# Tuning a minibinder against NEDD8-specific protease 1-like

The target is NEDD8-specific protease 1-like from Selaginella moellendorffii.

Target sequence: MERVLSYGDVLLRRCDVELLRPPNFINDHIIDFFFSYLSSSGSSDVLLVSPSTSFWITNCADARDLAPALAALNLRDRQMLLLPINNSADVEYRSSHGNLERGSHWSLLIFHRPSNSCLHFDSLDGANDRYARSLHARVSELVGSGSKPRFVSAATPQQENGHDCGAYVMAIAAAVKKGFESDVECDVEEIVKREVSSESARRLRASTLDLIDSLRREEAIKA

Starting minibinder: SAAEIAAMYQAGLRFLMRKYADSRRRHAIAALEEHGKPDAMALLQRFEDYLGSIDVPAVRTRKGFNRAHDGIEDRFNDLMDELLA

In silico complex, binder last:
């Protein structure tokens, strides 16, 4: 499949990039790219966890293996973790023919150390709460807070169609990282409520396509 | 440290390899039972051979991990296309 962009260690192919166009479902490669882009600036106090690492944390058979295996992430030192959640414990099949949209549901768990809480943001009315509670239990063991973080099923702007959940995850991540950088004790729910909407999710799809094109041009100039 | 980074990506890759192996077994069995597809077990074996060819100790960085993961995805998707054809 045609390679479009190598950004850091993330490879985007044409089939990935086309998923940014409505009504396609955004996949883990796009989320991984966007999280890597957000991570390229700002504080290391915020860790945006890749979809594959979140999948690993959620689905590892023996949770006792996680702390030593994830030592390189320095989770105990982070003020905020953003962990994308998918509603599947199975690996994703993507048809090489590309004719069918693959419905899965993305949501976001945010650990906020100042408030000692894990907030689950789900643009489909808590559809992933069961997965989020499982991830919360594992994250609670990894972050080393003095008491178990509270689980909050957070008030979240609701998607108005069946395919924008990934765009909501990306929009929430961007808004929350920005808000945290302004005030580490920010009200995470209020930021999301204020900044994220169906309109902002739609704009983010388009602006991410523009970003990819811009980064592609920069890569070509350096070549 | 570089050793901690390598250990993380190697452990993560072994986890993903196990998830893909389990998934392909389920799908191959379903294809054989529902569709009587006679080559399902041969397709399964080709995927197992691919997984066995991966030099996990050589994977030490995010770039190496992503490259290995992409290769596994490509082979898994090809297998699934053949199983469902």
């Amino acid at each position: 499949m045609e390679r479009v962009l190598s950004y850091g260690d993330v490879l985007l192919r044409r089939c990935d990039v086309e998923l940014l166009r409505p009504p396609n479902f955004i996949n883990d490669h796009i989320i991984d790219f966007f999280f890597s882009y957000l991570s390229s600036s700002g504080s290391s106090d915020v860790l945006l966890v890749s979809p594959s690492t979140s999948f690993w944390i959620t689905n590892c058979a023996d949770a006792r293996d996680l702390a030593p295996a994830l030592a390189a992430l320095n989770l105990r030192d982070r003020q905020m973790l953003l962990l994308p959640i998918n509603n599947s414990a199975d690996v994703e099949y993507r048809s090489s023919h590309g004719n069918l949209e693959r419905g899965s549901h993305w949501s976001l768990l945010i650990f906020h150390r100042p408030s000692n809480s894990c907030l689950h943001f789900d643009s489909l009315d808590g559809a992933n709460d069961r997965y989020a509670r499982s991830l919360h239990a594992r994250v609670s063991e990894l972050v080393g807070s003095g008491s178990k973080p509270r689980f909050v099923s957070a008030a979240t702007p609701q998607q108005e169609n069946g395919h924008d959940c990934g765009a909501y995850v990306m929009a929430i991540a961007a808004a929350v990282k920005k808000g945290f950088e302004s005030d580490v004790e920010c009200d995470v729910e209020e930021i999301v409520k204020r900044e994220v909407s169906s309109e902002s999710a739609r704009r983010l799809r388009a602006s991410t396509l523009d970003l990819i094109d811009s980064l592609r041009r920069e890569e070509a100039i350096k070549a | 440290s570089a050793a901690e980074i390598a250990a993380m990506y190697q452990a993560g890759l072994r986890f993903l390899m196990r998830k893909y192996a389990d998934s392909r077994r389920r799908h191959a069995i379903a294809a054989l039972e529902e569709h009587g597809k006679p080559d399902a077990m041969a397709l399964l074996q080709r995927f197992e051979d691919y997984l066995g060819s991966i030099d996990v100790p050589a994977v030490r960085t995010r770039k190496g991990f992503n490259r290995a993961h992409d290769g596994i995805e490509d082979r898994f998707n090809d297998l699934m296309d053949e199983l469902l054809a």

All structures and binding effects here are model predictions, and experiments might show something different.

## Helix 3 and the target's acidic residues

The predicted effect of the first substitution, Glu73Lys, is that binding gets much weaker. Glu73, on binder helix 3, hydrogen-bonds to target His29 but lies near the like-charged target Asp28. Lysine trades that hydrogen bond for a salt bridge to Asp28. Elsewhere, binder His69 and Asp70 gain hydrogen bonds, while binder Met8 loses touch with target Trp56. These mixed changes do not explain so large a drop, and the starting design remains the reference, the best design so far.

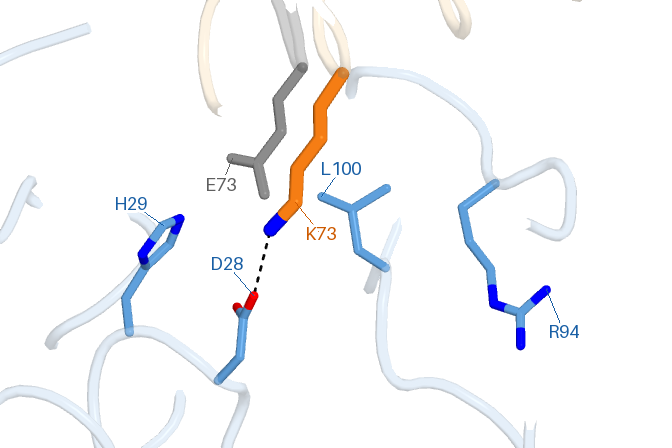
Glu73Lys near target Asp28, His29 and Arg94, with the old side chain gray, the new one orange and target residues blue. The close-ups each come from a single predicted structure, whose polar contacts are dashed; the description keeps to bonds found in a majority of the models.

Predicted affinity following Arg62Lys turns out higher. Both side chains at this helix 3 position lie against target Asp9, form a salt bridge with target Asp32 and hydrogen-bond to target Ser36. The slimmer lysine may fit this acidic spot more easily, though the unchanged contacts offer no explanation. The Lys62 design becomes the reference.

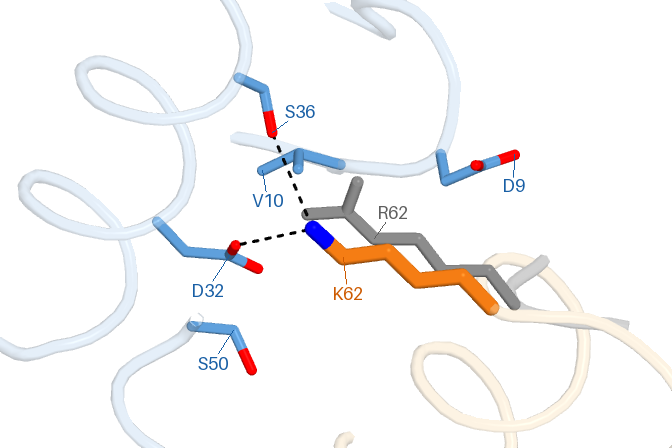
Arg62Lys beside target Asp9, Asp32 and Ser36.

With Glu73Lys applied to this new reference, binding is predicted to be greatly reduced. Lysine again pairs with target Asp28 in place of the hydrogen bond to target His29. Despite a few new contacts elsewhere, binder Phe76 parts from target Val91 and Tyr93, and binder Lys19 loses its hydrogen bond to the backbone of target Ala89. Glu73 stays: an appealing local charge pair need not help the whole interface.

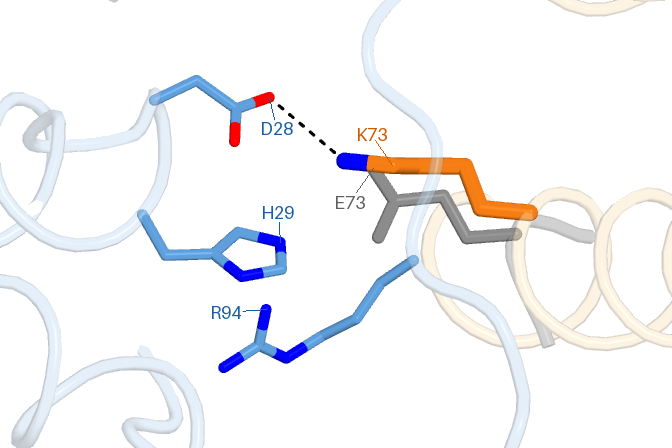
Glu73Lys with target Asp28, His29 and Arg94.

## Helix 1 and the surface around target Phe55 and Trp56

With Gly12Pro + Lys62Arg, the binder is predicted to rank far below the reference. Gly12, on helix 1, only grazes target Trp56, while Lys62 holds its contacts with target Asp9, Asp32 and Ser36. The variant cannot be placed reliably on the target. Restoring arginine undoes the earlier gain, but the starting design had a defined interface with Arg62, so suspicion falls on proline, which tends to break helices. Neither substitution is kept.

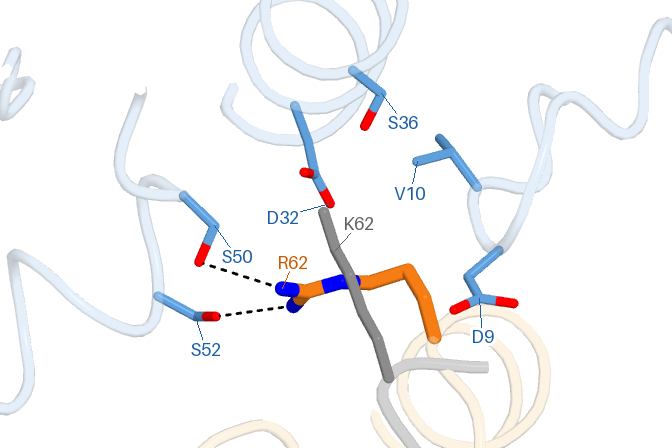
Lys62Arg near target Asp9, Asp32 and Ser36.

As for Lys19Ala + Tyr20Arg, this variant is expected to bind much more loosely. In the reference, these helix 1 residues rest against target Phe55 and Val91 respectively, and Lys19 also hydrogen-bonds to the backbone of target Ala89. No dependable binding arrangement emerges for the variant. Alanine lacks lysine's reach, and arginine brings charge to a nonpolar partner, so either could be responsible. The pair is dropped.

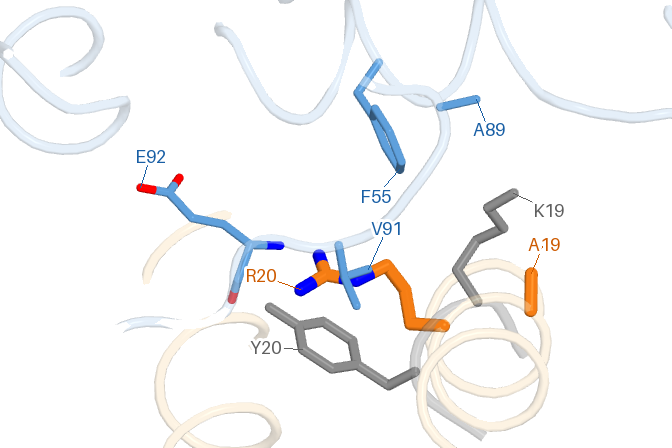
Lys19Ala + Tyr20Arg laid onto the earlier design's pose, near target Phe55, Ala89 and Val91.

Consider Ile5Thr + Gly12Leu, which is predicted to improve binding. Position 5 only brushes target Ala72, whichever residue it holds. At position 12, leucine reaches across to target Ser52 and Trp56, where glycine made little contact. Binder Met8 trades target Pro68 for Leu70, binder Glu73 gains a salt bridge with target Arg94, and binder Lys62 loses its bond to target Ser36.

Leucine plausibly fills a gap and steadies the helix, but it is never tested without Thr5, so the credit is shared. Both substitutions enter the reference.

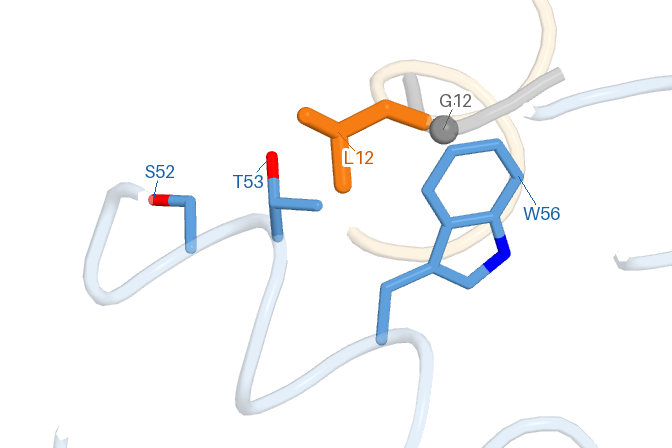
Gly12Leu beside target Ser52, Thr53 and Trp56.

The predicted effect of Met8Trp + Lys62His is that binding gets much weaker. The flexible Met8 nestles among target Trp56, Ala69, Leu70, Ala72 and Leu73. Tryptophan keeps only Trp56 and Leu73 from this group, while adding a hydrogen bond to target Thr53. His62 still touches target Asp9, but its link to target Asp32 is a hydrogen bond instead of a salt bridge. A poorly fitting ring, the loss of positive charge, or both could account for the result, and the reference stands.

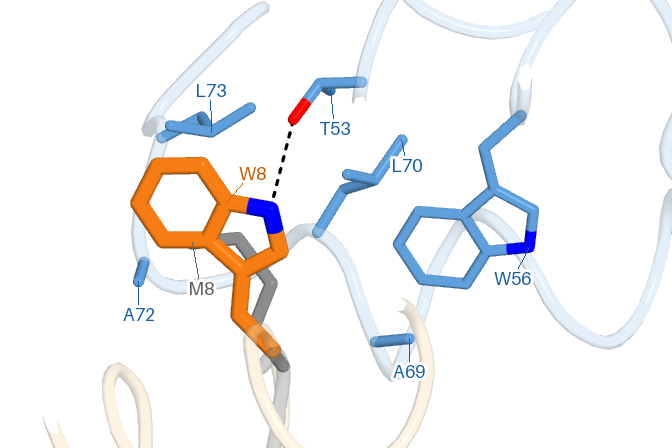
Met8Trp among target Thr53, Trp56, Ala69, Leu70, Ala72 and Leu73.

Computed affinity following Leu12Glu + Phe15Arg turns out far lower. Leu12 meets target Ser52 and Trp56, and Phe15, a helical turn along, contacts target Phe55, Trp56, Asn59 and Cys60. With both replaced, the binder's placement becomes uncertain. Burying charges against this largely nonpolar surface is probably costly, though the step cannot apportion the damage. Both are discarded.

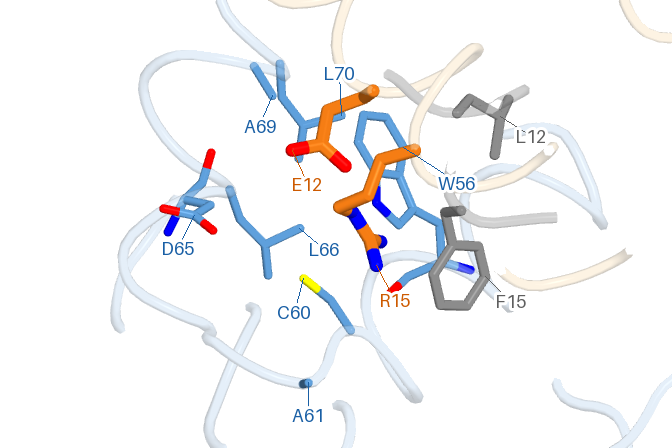
Leu12Glu + Phe15Arg laid onto the earlier design's pose, near target Trp56, Cys60, Leu66 and Ala69.

With Phe15Leu applied, modelled binding is sharply reduced. Leucine is still hydrophobic, yet the prediction no longer settles on a trustworthy complex. This single substitution suggests that greasiness alone is not enough: the broad, flat ring of Phe15 may be needed to span target Phe55, Trp56, Asn59 and Cys60. Phenylalanine stays.

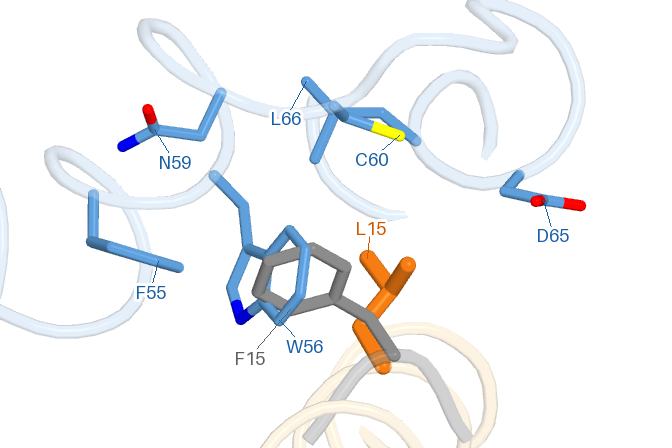
Phe15Leu near target Phe55, Trp56, Asn59 and Cys60.

## Contacts with target Arg13, Ala69 and Ser52

With Asp70Pro, the binder is expected to rank far below the reference. Asp70, on helix 3, lies against target Arg13 and forms a salt bridge with it. The variant has no reliable docked position. Proline removes the charge and may also distort the helix, and these effects cannot be separated here. Asp70 is retained.

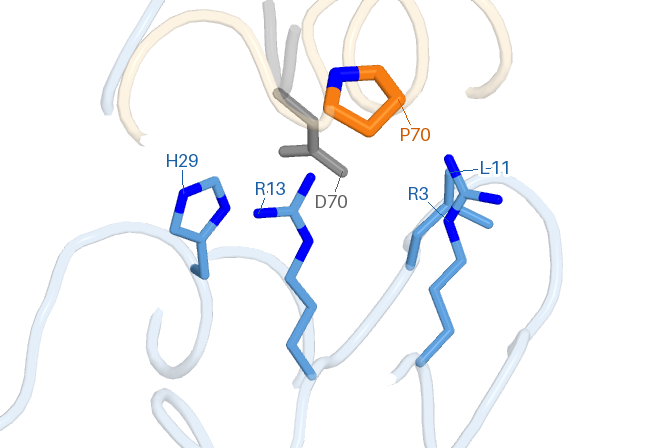
Asp70Pro laid onto the earlier design's pose, near target Arg3, Leu11, Arg13 and His29.

Turning to Ala11Leu, the variant is expected to bind about as tightly as the reference. Ala11, on helix 1, already touches target Trp56, and leucine keeps this contact while extending to target Ala69. There seems to be room for a larger nonpolar side chain but little reward for it, so alanine remains.

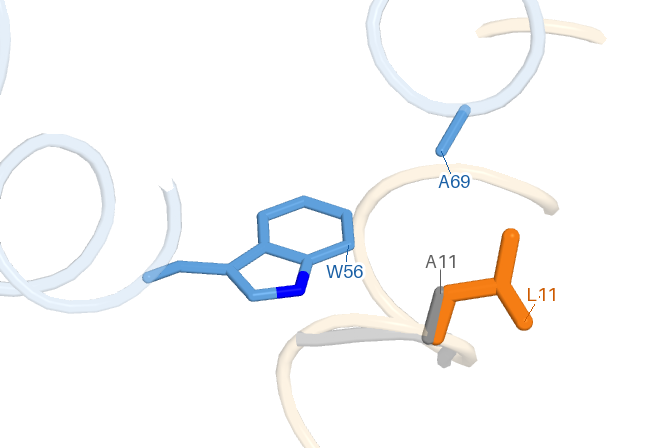
Ala11Leu beside target Trp56 and Ala69.

Consider Phe65Gln, which is predicted to worsen binding greatly. Phe65, on helix 3, leans against target Ser52, and with glutamine the binding mode becomes unclear. That modest contact hardly explains the size of the loss. The ring may also support the binder's own fold, a job for which polar glutamine is poorly suited. Phe65 is kept.

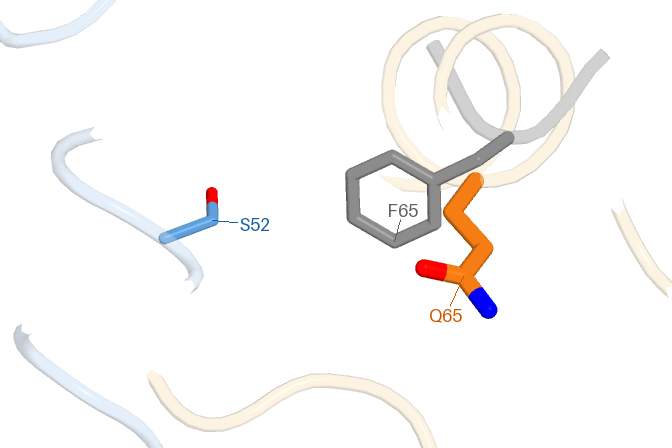
Phe65Gln laid onto the earlier design's pose, beside target Ser52.

## Around the rim of the interface

The expected effect of Glu4Met is that binding gets neither stronger nor weaker. Near the start of helix 1, both glutamate and methionine lie along target Ala71 and Ala72. The contact presumably relies on the carbon stretch that both side chains offer, with charge mattering little. The reference keeps Glu4.

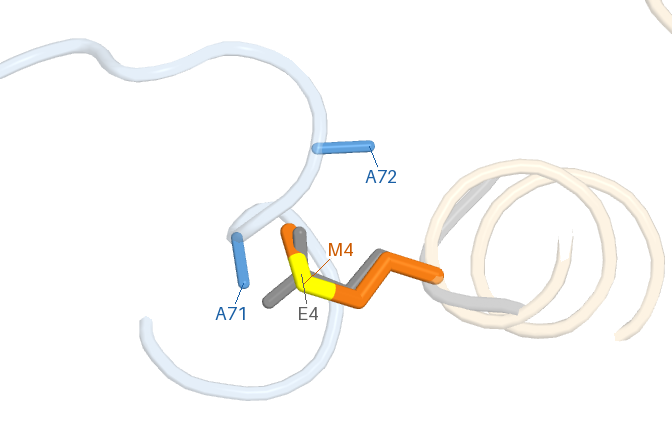
Glu4Met next to target Ala71 and Ala72.

Modelled affinity following Lys63Trp turns out much lower. Lys63, on helix 3, rests against target Asp9, whereas tryptophan only skims target Arg3, Leu11 and Arg13, and the whole binder shifts. Binder Tyr9 and Ser23 find new partners, but binder Glu4, Met8 and Phe65 lose target Ala71, Ala69 and Ser52 respectively. A bulky, neutral ring seems a poor replacement for a flexible cation beside an aspartate, and Lys63 stays.

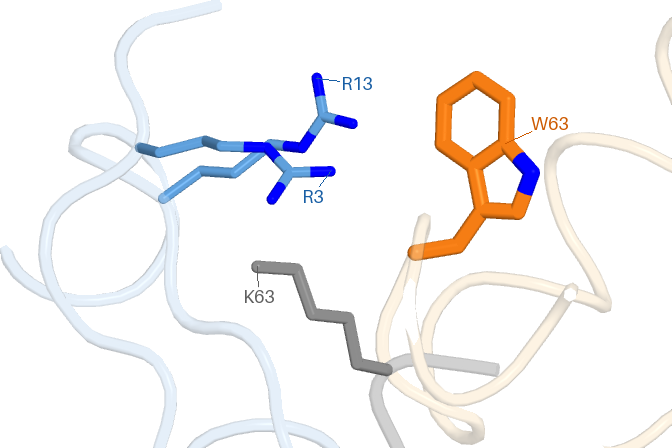
Lys63Trp near target Arg3 and Arg13, with the old binder laid onto the new pose.

With Ala11Val applied, binding is predicted to be maintained. Valine touches target Trp56 just as alanine does. Together with the leucine result, this suggests that position 11 accepts several aliphatic side chains without profiting from extra bulk. The reference is unchanged.

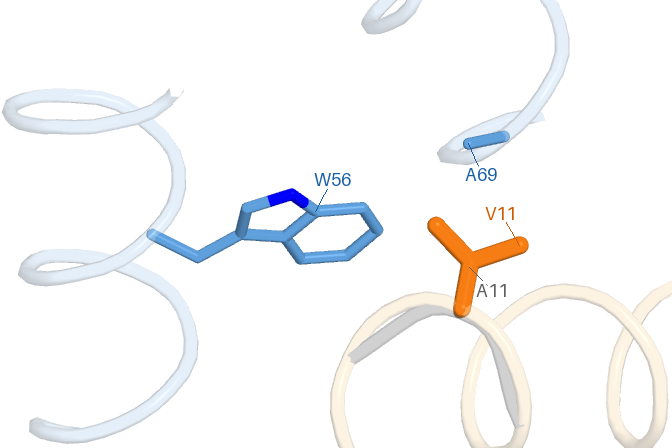
Ala11Val with target Trp56 and Ala69.

With Tyr20Phe + Glu73Asp, the binder is predicted to rank alongside the reference. Phenylalanine preserves the contact with target Val91, suggesting that the tyrosine hydroxyl is dispensable. The shorter Asp73 keeps the salt bridge to target Arg94, while giving up both the hydrogen bond to target His29 and the close approach to target Asp28. Offsetting effects are possible, but since lysine fared so badly here, negative charge may matter more than the bond to His29. Neither substitution is adopted.

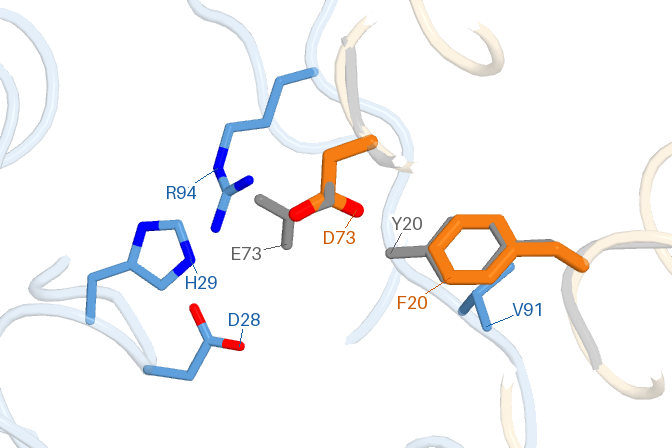
Tyr20Phe + Glu73Asp near target Asp28, His29, Val91 and Arg94.

## The whole complex

The best design carries Ile5Thr + Gly12Leu + Arg62Lys. It is predicted to bind far better than the starting design, and its interface is modelled with confidence.

Final sequence: SAAETAAMYQALLRFLMRKYADSRRRHAIAALEEHGKPDAMALLQRFEDYLGSIDVPAVRTKKGFNRAHDGIEDRFNDLMDELLA

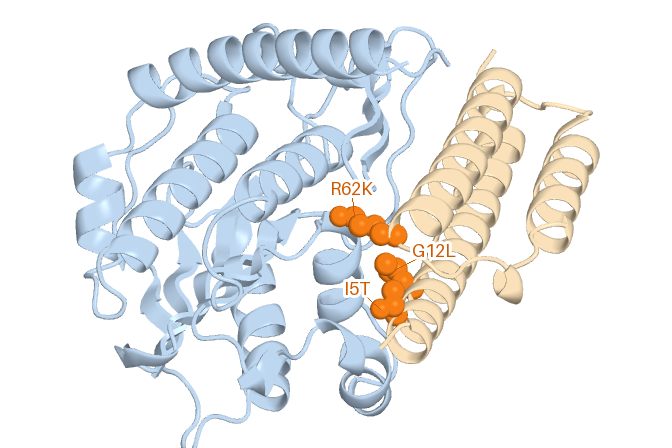
The final complex, with the target pale blue, the binder pale orange and the side chains that differ from the start as orange spheres.

## What this target wants from a binder

On helix 1, the predictions favor well-fitted nonpolar side chains against target Phe55, Trp56 and the stretch from Ala69 to Leu73. That means a phenylalanine ring at binder position 15 and, judging from paired substitutions, methionine at 8 and leucine at 12. Lys19 and an aromatic residue at 20 continue the contact toward target Val91. Positions 4 and 11 tolerate the alternatives tried, without gain.

On helix 3, they favor lysine at 62 and 63, by target Asp9 and Asp32, phenylalanine at 65, and acidic residues at 70 and 73, facing target Arg13 and Arg94. Binder Phe76, Met80, Asp81 and Leu84 also meet target Tyr93, but their importance is untested.

The predictions argue against proline within these helices, charges on the nonpolar face of helix 1, tryptophan at 63 and possibly at 8, and lysine at 73. An added contact or salt bridge is not enough on its own, so judge each substitution by how the entire interface responds.